# Antibody recognition of a Puia dihydroneopterin aldolase/epimerase domain-containing protein

The target, a dihydroneopterin aldolase/epimerase domain-containing protein from Puia: MVTVQLHNLLFSGRHGVFKEELATGNTFEVSLDVSYDESGRPFSGLDSIVNYVILFDIIKERMHQPSPLLEKIAEEIILKIRDQYPFVLEVVLSIYKLQAPIGNFQGKAGMTLRKKFTK

The starting antibody Fv, with heavy (HC) and light (LC) chains each numbered sequentially: VH: QVQLVQSGAEVKKPGSSVKVSCKASGGTGSDLDISWVRQAPGQGLEWMGWILTMLRMKNYAQKFQGRVIITADESSNTAYMELNSLKSEDTAVYYCAKIINRITFTPGKFTTKYSVIWGQGTMVTVSS VL: DIVLTQTPLSLPVSLGDQASISCRSSQSLLYSNGKNYLHWYLQKPGQSPKLLIYKASNRASGVPDRFSGSGSGTDFTLKISRVEAEDLGVYFCSQGGGGPPQTFGAGTKLELK

Modelled complex:
């Protein structure tokens, strides 16, 4: 089992349902794990390799467009990664707001979505 | 915008080696991911191998294992394919190729616009 | 070990004809994500191959809409609705994850009668 990782990626975006979030935007931190079985890859060409530059482009392109739900962002990214690399067995994506609109909050708040796939 | 320019034609004797270069220009990244394909006169296309420099990975087709060496020089943005122990059946045009994936997201949909950029080809003739 | 078999190997046409080229794979190219990993290229004499159709039915950038791809699993078809002079050459199917291919069909030469 090989896991390709992109961790602590920072993006600005207008994601959420509160008017303040949509107006001012937030900084989001994204972490991604993409796992596959190195012995079970169906191709020997370049597109059989999980390329983290491609993974970054997927995350970047999605994070630049607003959504009211982080869970939808995560699902769309995960399913696109599986579309790009059909041999991927598991994707774990975390999205955190760094400026959560919760009173005296110091820290980050977010979600993790894990999806497992069969070949 | 991305272009691949290969080295010129070569004439070689059996048993010798050839090294074909493929210089990438006009790209937006430093990533040099090149696939090599050959085509004997009047024949179909035959994959030889690839290199992905960012991940320090390469792979060779089984037919060419032990005879082919694919390398890259990131400073010059140039990939190389070396084929050793040449035989007359290695007479072919040798191509390098690069995938371009243009990923965009519009509300509700990812789109991948896919293209493959090929070098102009390098004729390698093996004869006594 | 995937073998791609193209038919016909030669396809004589008149300009304006419809042309149809078949590619059969020894193994299914349909993956659990619902996509078929079969692609079509055109190579004109003295030129490098050019991608026409990727993942069975998607036209590459700049490819006219007279080209269409169809099929699933093991049987695939490339159609040209009205052949133009610039369409003449050799058509190859290939299989892979959508990149420079690792297995090719033998080719179909589209040529004038």
């Amino acid at each position: 089992m090989v896991t390709v990782q992109l961790h602590n990626l920072l993006f600005s975006g207008r994601h959420g349902v509160f008017k303040e979030e949509l107006a001012t935007g937030n900084t989001f931190e994204v972490s991604l794990d993409v796992s596959y079985d190195e012995s079970g890859r169906p191709f020997s060409g370049l597109d059989s390799i999980v390329n983290y530059v491609i993974l970054f482009d997927i995350i970047k392109e999605r994070m630049h467009q607003p959504s009211p739900l982080l869970e939808k962002i995560a699902e769309e990214i995960i399913l696109k990664i599986r579309d790009q690399y059909p041999f991927v067995l598991e994707v774990v994506l975390s999205i955190y707001k760094l400026q959560a609109p919760i009173g005296n909050f110091q820290g980050k708040a977010g979600m993790t979505l894990r999806k497992k796939f069969t070949k | 915008q991305v272009q691949l320019v290969q080295s010129g034609a070569e004439v070689k004797k059996p048993g010798s080696s050839v090294k074909v270069s493929c210089k990438a220009s006009g790209g937006t990244g430093s990533d040099l991911d090149i696939s090599w394909v050959r085509q004997a006169p009047g024949q179909g296309l035959e994959w030889m191998g690839w290199i992905l420099t960012m991940l320090r990975m390469k792979n060779y087709a089984q037919k060419f294992q032990g005879r082919v060496i694919i390398t890259a020089d990131e400073s010059s943005n140039t990939a190389y394919m070396e084929l050793n122990s040449l035989k007359s059946e290695d007479t072919a045009v040798y191509y390098c190729a690069k995938i371009i994936n243009r990923i965009t997201f519009t509300p509700g949909k990812f789109t991948t616009k896919y293209s493959v950029i090929w070098g102009q080809g390098t004729m390698v003739t093996v004869s006594s | 070990d995937i073998v791609l078999t193209q038919t016909p190997l030669s396809l004589p046409v008149s300009l304006g004809d419809q042309a149809s080229i078949s590619c059969r794979s020894s193994q299914s190219l349909l993956y659990s994500n619902g996509k078929n990993y079969l692609h079509w290229y055109l190579q004109k004499p003295g030129q490098s191959p050019k991608l026409l159709i990727y993942k069975a039915s998607n036209r590459a950038s700049g490819v006219p809409d007279r080209f269409s791809g169809s099929g699933s699993g093991t049987d695939f078809t490339l159609k040209i609705s009205r052949v133009e002079a610039e369409d003449l050459g050799v058509y190859f199917c290939s299989q892979g994850g959508g990149g420079p291919p690792q297995t090719f069909g033998a080719g179909t030469k589209l040529e004038l009668k």

All structures and binding outcomes here are predicted by computer; none is measured.

## Design 1

HC Met54His, HC Phe105Trp, LC Ser32Phe and LC Gly98His enter the template (the best design so far), and computed binding goes down. In CDR-H3, HC Trp105 keeps phenylalanine's contacts with target Glu61, Arg62, Gln65 and Glu76. HC His54 trades packing on target Val53 for a hydrogen bond to Asn51, possibly a poor exchange of nonpolar contact for polar.

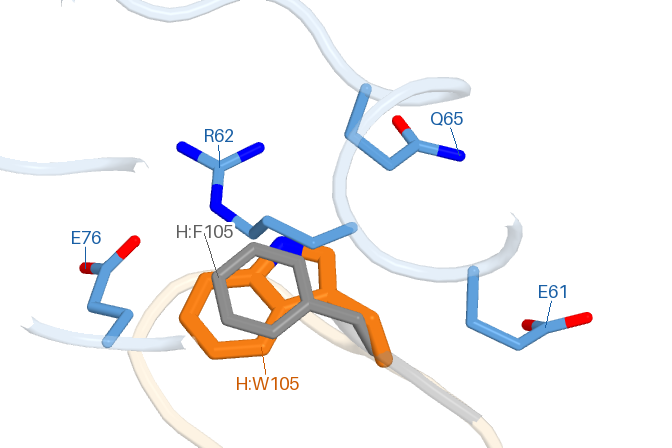
HC Phe105Trp beside target Glu61, Arg62, Gln65 and Glu76, with the old side chain gray, the new orange and target residues blue. Here and below, any dashes link polar atoms that lie close in one sampled model; the description keeps to bonds found in a majority of the models.

## Design 2

With HC Met57Lys, HC Ile99Val, HC Pro107Arg and LC Gly97Ala, predicted binding is improved. In CDR-L3, LC Ala97 packs against target Pro86 and makes a backbone hydrogen bond to Asp47, which glycine only grazed. HC Lys57 retains methionine's contact with target Ile49, and HC Phe105 gains a backbone hydrogen bond to target Glu61. The added bonds may explain the gain, though no edit is isolated. All four pass into the template.

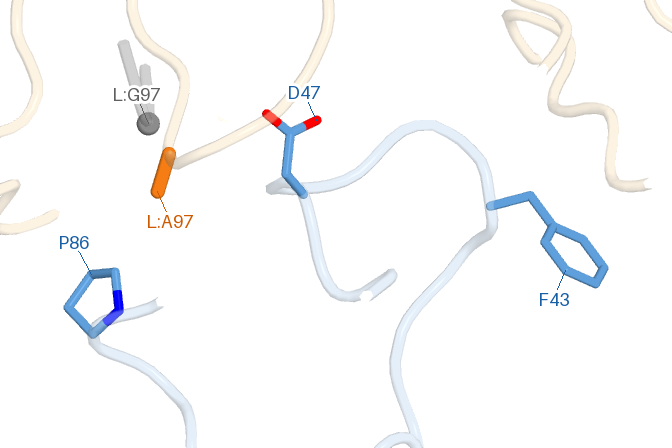
LC Gly97Ala with target Phe43, Asp47 and Pro86.

## Design 3

HC Phe105Glu and LC Pro100Asp bring a large predicted loss. The antibody shifts, and HC Glu105 keeps only target Gln65 among the ring's partners. LC Asp100 hydrogen-bonds to the backbone of target Leu46 but sits near Asp47. Both new carboxylates probably suit these acidic surroundings poorly.

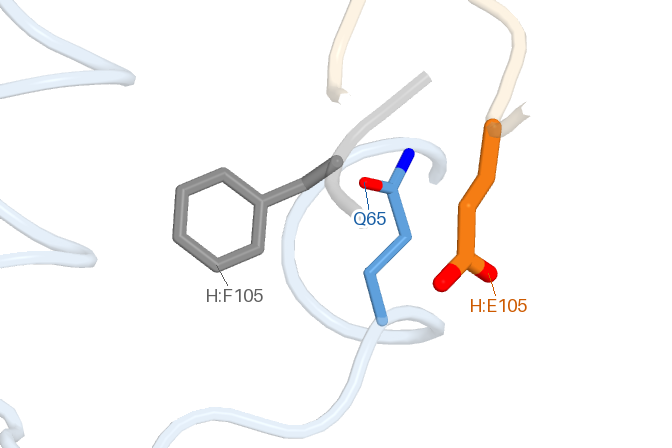
HC Phe105Glu and target Gln65, with the old binder laid onto the new pose.

## Design 4

After HC Phe105Ile and LC Gly99Glu, computed binding goes down sharply. No reliable pose emerges, so the new contacts are unknown. Branched isoleucine may be unable to cover the ring's patch, and glutamate replaces a glycine lying near target Asp47.

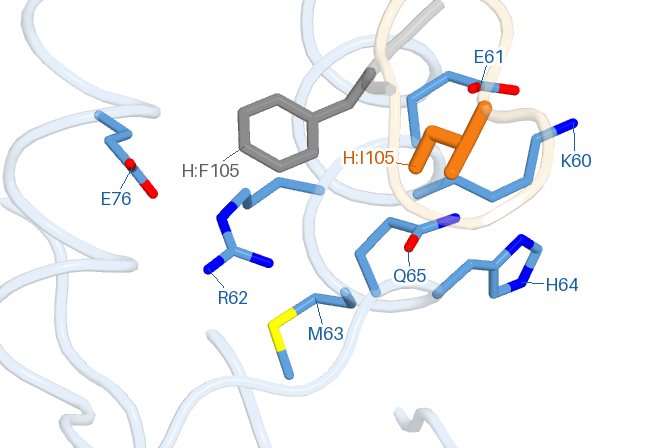
HC Phe105Ile laid onto the earlier pose, with target Lys60 through Gln65 and Glu76.

## Design 5

Combining HC Asp33Phe, HC Leu52Ile, HC Phe105Leu and LC Tyr31Arg makes the modelled interaction much weaker. HC Leu105 fails to reach target Glu76, HC Ile52 loosens from target Ile49, and HC Phe110 loses target Ile77. LC Arg31 exchanges packing on target Pro86 for a salt bridge to Asp47, while HC Phe33 meets target Leu46. These additions apparently cannot offset the lost packing.

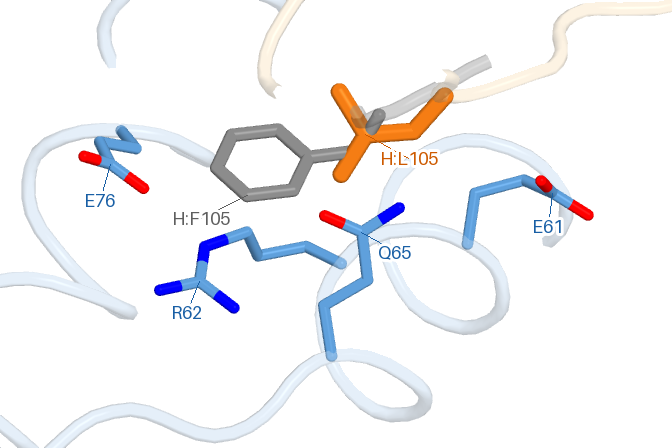
HC Phe105Leu with target Glu61, Arg62, Gln65 and Glu76.

## Design 6

HC Lys57Met, HC Thr104Arg, LC Ser32Gly and LC Gly99Phe leave predicted binding essentially unchanged. In a shifted pose, LC Phe99 rests on target Pro86 and Phe87, while LC Gly32 lacks serine's hydrogen bonds to target Arg82 and Thr118. Gains and losses may cancel; the template stays.

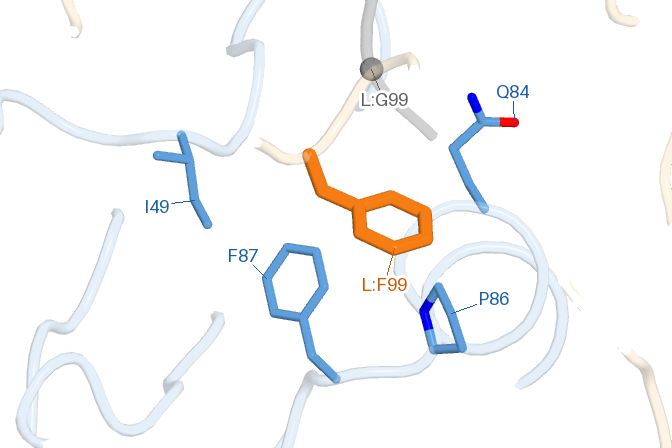
LC Gly99Phe with target Ile49, Gln84, Pro86 and Phe87, the old binder laid onto the new pose.

## Design 7

The design carrying HC Asn59Lys, HC Phe105Arg, HC Phe110Leu and LC Pro100Leu underperforms badly in silico. Its placement is too uncertain to read. Both CDR-H3 phenylalanines are gone, including HC Phe110, which spans target Ile58, Arg62, Glu76, Ile77 and Lys80 in the template. Losing so much flat packing surface is a plausible cause.

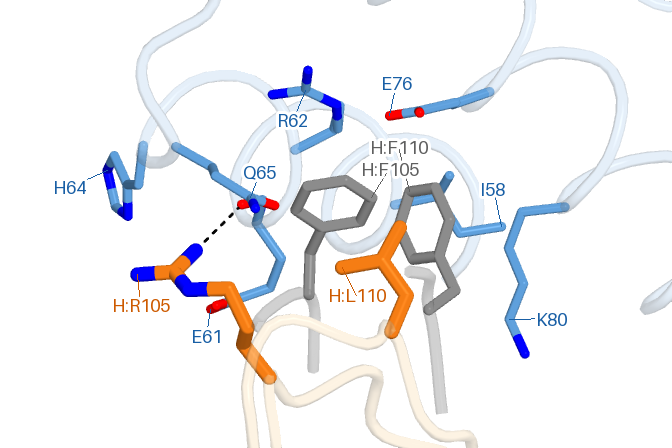
HC Phe110Leu and HC Phe105Arg with target Ile58, Glu61, Arg62, His64, Gln65, Glu76 and Lys80.

## Design 8

HC Asn59Tyr, HC Phe110Leu, LC Asn33Asp and LC Gly99Ser produce a large predicted loss. Again no dependable pose forms, although HC Phe105 remains. Leucine may be too small at HC 110, but this design, like the previous one, also removes HC Asn59, which hydrogen-bonds to the backbone of target Phe43.

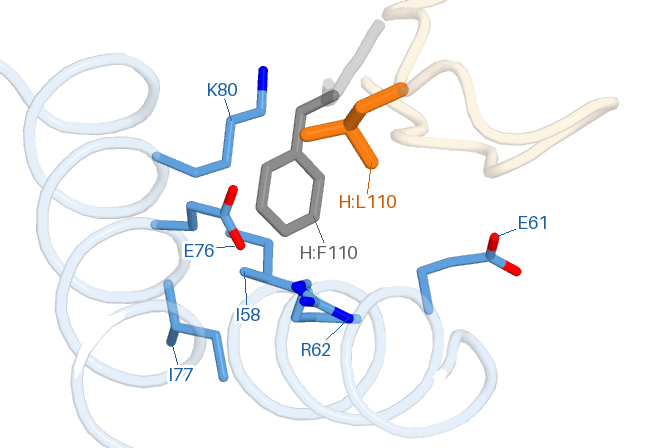
HC Phe110Leu laid onto the earlier pose, with target Ile58, Glu61, Arg62, Glu76, Ile77 and Lys80.

## Design 9

When HC Phe105Glu is paired with LC Gln95Ile, predicted binding is greatly reduced. The pose moves: LC Ile95 finds target Phe43, but HC Glu105 merely brushes target Gln65, and HC Phe110 leaves target Ile58 and Ile77. With design 3, this suggests that glutamate at HC 105 unsettles the neighboring ring too.

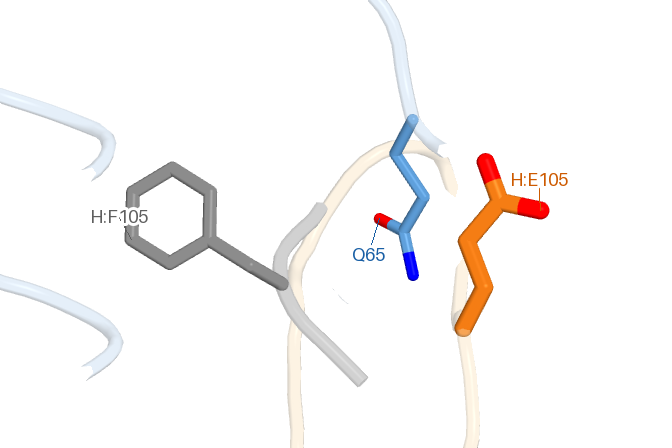
HC Phe105Glu near target Gln65, with the old binder laid onto the new pose.

## Design 10

With HC Asp33Arg and HC Leu52Tyr, the modelled interaction gets far weaker. In CDR-H2, tyrosine gives up leucine's packing on target Ile49 and hardly reaches Leu46. HC Arg33, like the aspartate, only skims target Asn51. Leucine's shape may matter, as design 5 also hints, but these modest changes do not explain so large a drop.

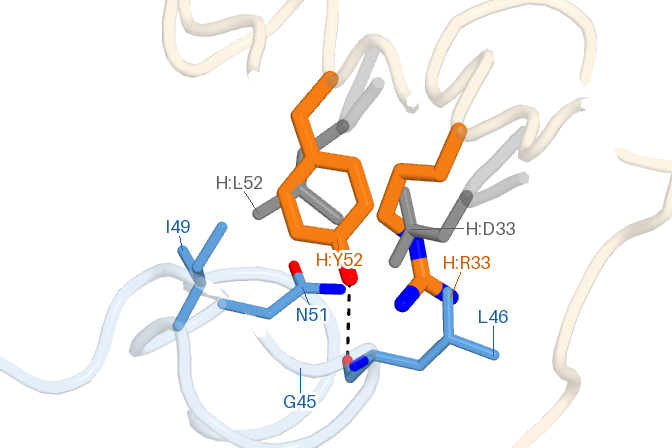
HC Leu52Tyr and HC Asp33Arg with target Gly45, Leu46, Ile49 and Asn51.

## Design 11

Computed binding goes down with HC Asp31Glu, HC Asp33Ser, HC Leu55Phe and LC Ser32Glu. HC Glu31 loses target Val53, and HC Phe55 lies against target Asn51 instead of Tyr52. LC Glu32 forfeits serine's hydrogen bonds. The larger side chains seem to miss contacts that the smaller ones make.

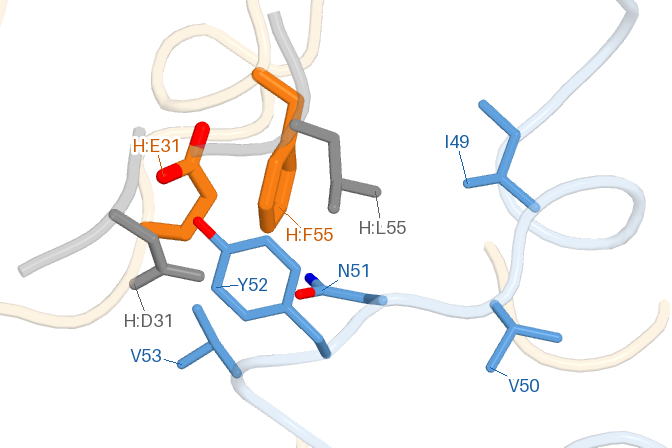
HC Leu55Phe and HC Asp31Glu with target Ile49, Val50, Asn51, Tyr52 and Val53.

## Design 12

LC Tyr31Phe and LC Gln102Met make no clear difference to predicted binding. In CDR-L1, the ring still rests on target Pro86, so its hydroxyl appears dispensable. LC Met102 drops only glancing contacts. HC Phe110 loses target Ile77, suggesting that this contact alone is not decisive. Neither edit is kept.

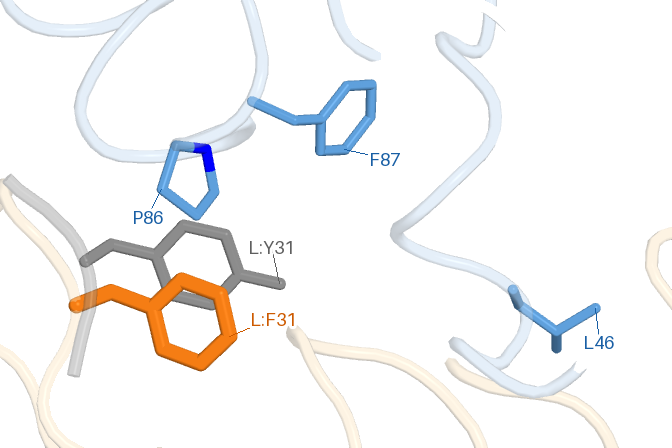
LC Tyr31Phe with target Leu46, Pro86 and Phe87.

## Design 13

HC Asn59Met, HC Ile103Leu, HC Thr104Val and LC Ser32Lys give a steep predicted loss. Methionine cannot reproduce the asparagine side chain's hydrogen bonding, and the link to target Phe43 disappears. HC Leu103 holds target Ile58 and adds Glu61, while HC Phe105 loses its hydrogen bond to that glutamate. LC Lys32 turns from target Arg82 to Lys119. The damage may be spread over several loops.

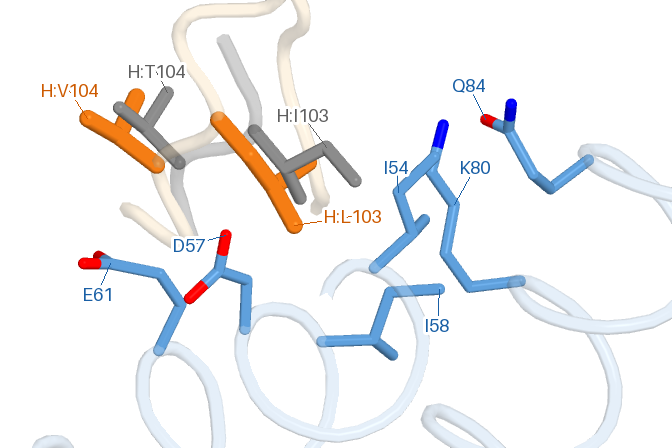
HC Ile103Leu and HC Thr104Val with target Ile54, Asp57, Ile58, Glu61, Lys80 and Gln84.

## Design 14

With HC Ile103Val and LC Tyr37Asp, computed binding stays about level. The smaller valine still meets target Ile58. LC Asp37 loses tyrosine's contacts with target Asp83 and Pro86 and approaches the like-charged Asp47. The antibody shifts, and new heavy-chain packing on target Asp47, Ile49 and Ile54 may compensate. The template is retained.

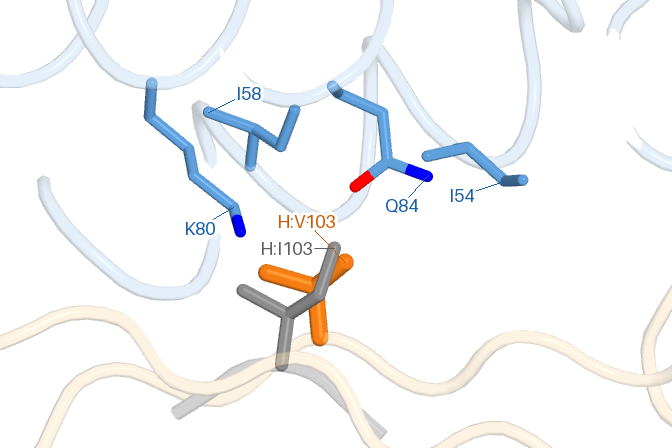
HC Ile103Val with target Ile54, Ile58, Lys80 and Gln84.

## Design 15

The design with LC Gly98Leu and LC Gln102Ser outperforms the template in silico. Neither new side chain contacts the target steadily, and their predecessors only grazed it. Their neighbors, however, engage: LC Gly96 and LC Pro100 form backbone-to-backbone hydrogen bonds with target Leu46 and Gly45, respectively, and LC Ala97 packs on that leucine. The pair probably acts by reshaping CDR-L3. Both edits are kept.

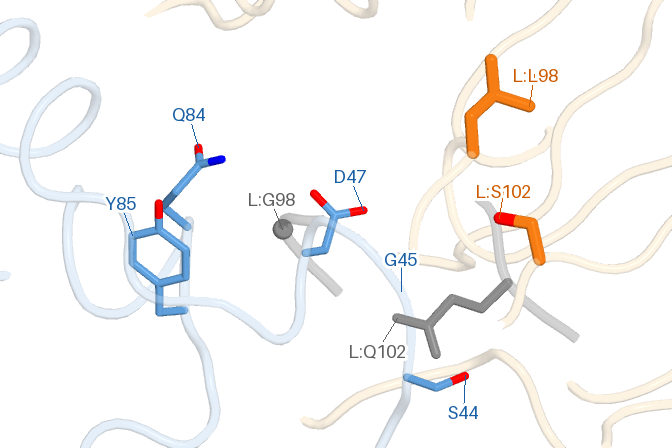
LC Gln102Ser and LC Gly98Leu with target Ser44, Gly45, Asp47, Gln84 and Tyr85.

## The resulting antibody

Design 15 is the best overall, with a confidently modelled interface and predicted binding far above the start. It carries HC Met57Lys, HC Ile99Val, HC Pro107Arg, LC Gly97Ala, LC Gly98Leu and LC Gln102Ser.

Its sequence: VH: QVQLVQSGAEVKKPGSSVKVSCKASGGTGSDLDISWVRQAPGQGLEWMGWILTMLRKKNYAQKFQGRVIITADESSNTAYMELNSLKSEDTAVYYCAKVINRITFTRGKFTTKYSVIWGQGTMVTVSS VL: DIVLTQTPLSLPVSLGDQASISCRSSQSLLYSNGKNYLHWYLQKPGQSPKLLIYKASNRASGVPDRFSGSGSGTDFTLKISRVEAEDLGVYFCSQGALGPPSTFGAGTKLELK

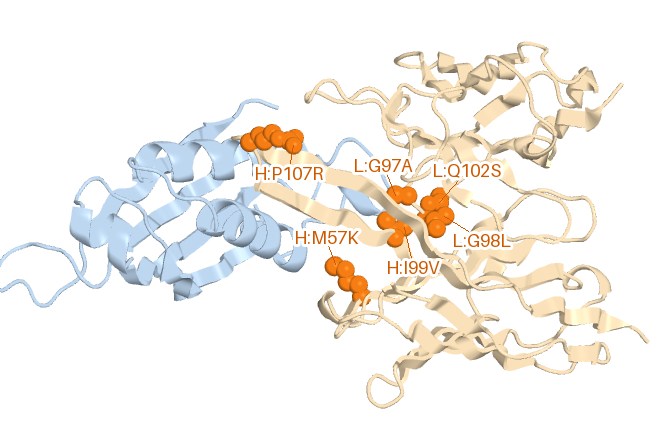
The final complex, with the target pale blue, the binder pale orange and side chains that differ from the start as orange spheres.

## What the target asks of a binder

The predictions favor phenylalanine at HC 105 and HC 110, covering the helical surface around target Ile58, Glu61, Arg62, Glu76, Ile77 and Lys80. Every design replacing either ring loses computed binding, though always alongside other edits. Beside them, HC 103 accepts isoleucine or valine against target Ile58.

The hydrophobic stretch of target Leu46, Ile49, Tyr52 and Val53 is met by nonpolar CDR-H2 side chains: HC Trp50, HC Met54 and HC Leu55. Polar anchors complete the site, with HC Thr112 hydrogen-bonding to target Lys80 and LC Lys35 forming a salt bridge to target Asp83. The models also favor a CDR-L3 shaped to pair its backbone with target Gly45 and Leu46, and accept either tyrosine or phenylalanine at LC 31.

On the same predicted evidence, avoid replacing the CDR-H3 rings, especially with charged residues, and be wary of changing HC Asp33, HC Leu52 or HC Asn59. Acidic side chains near target Asp47 bring no predicted gain.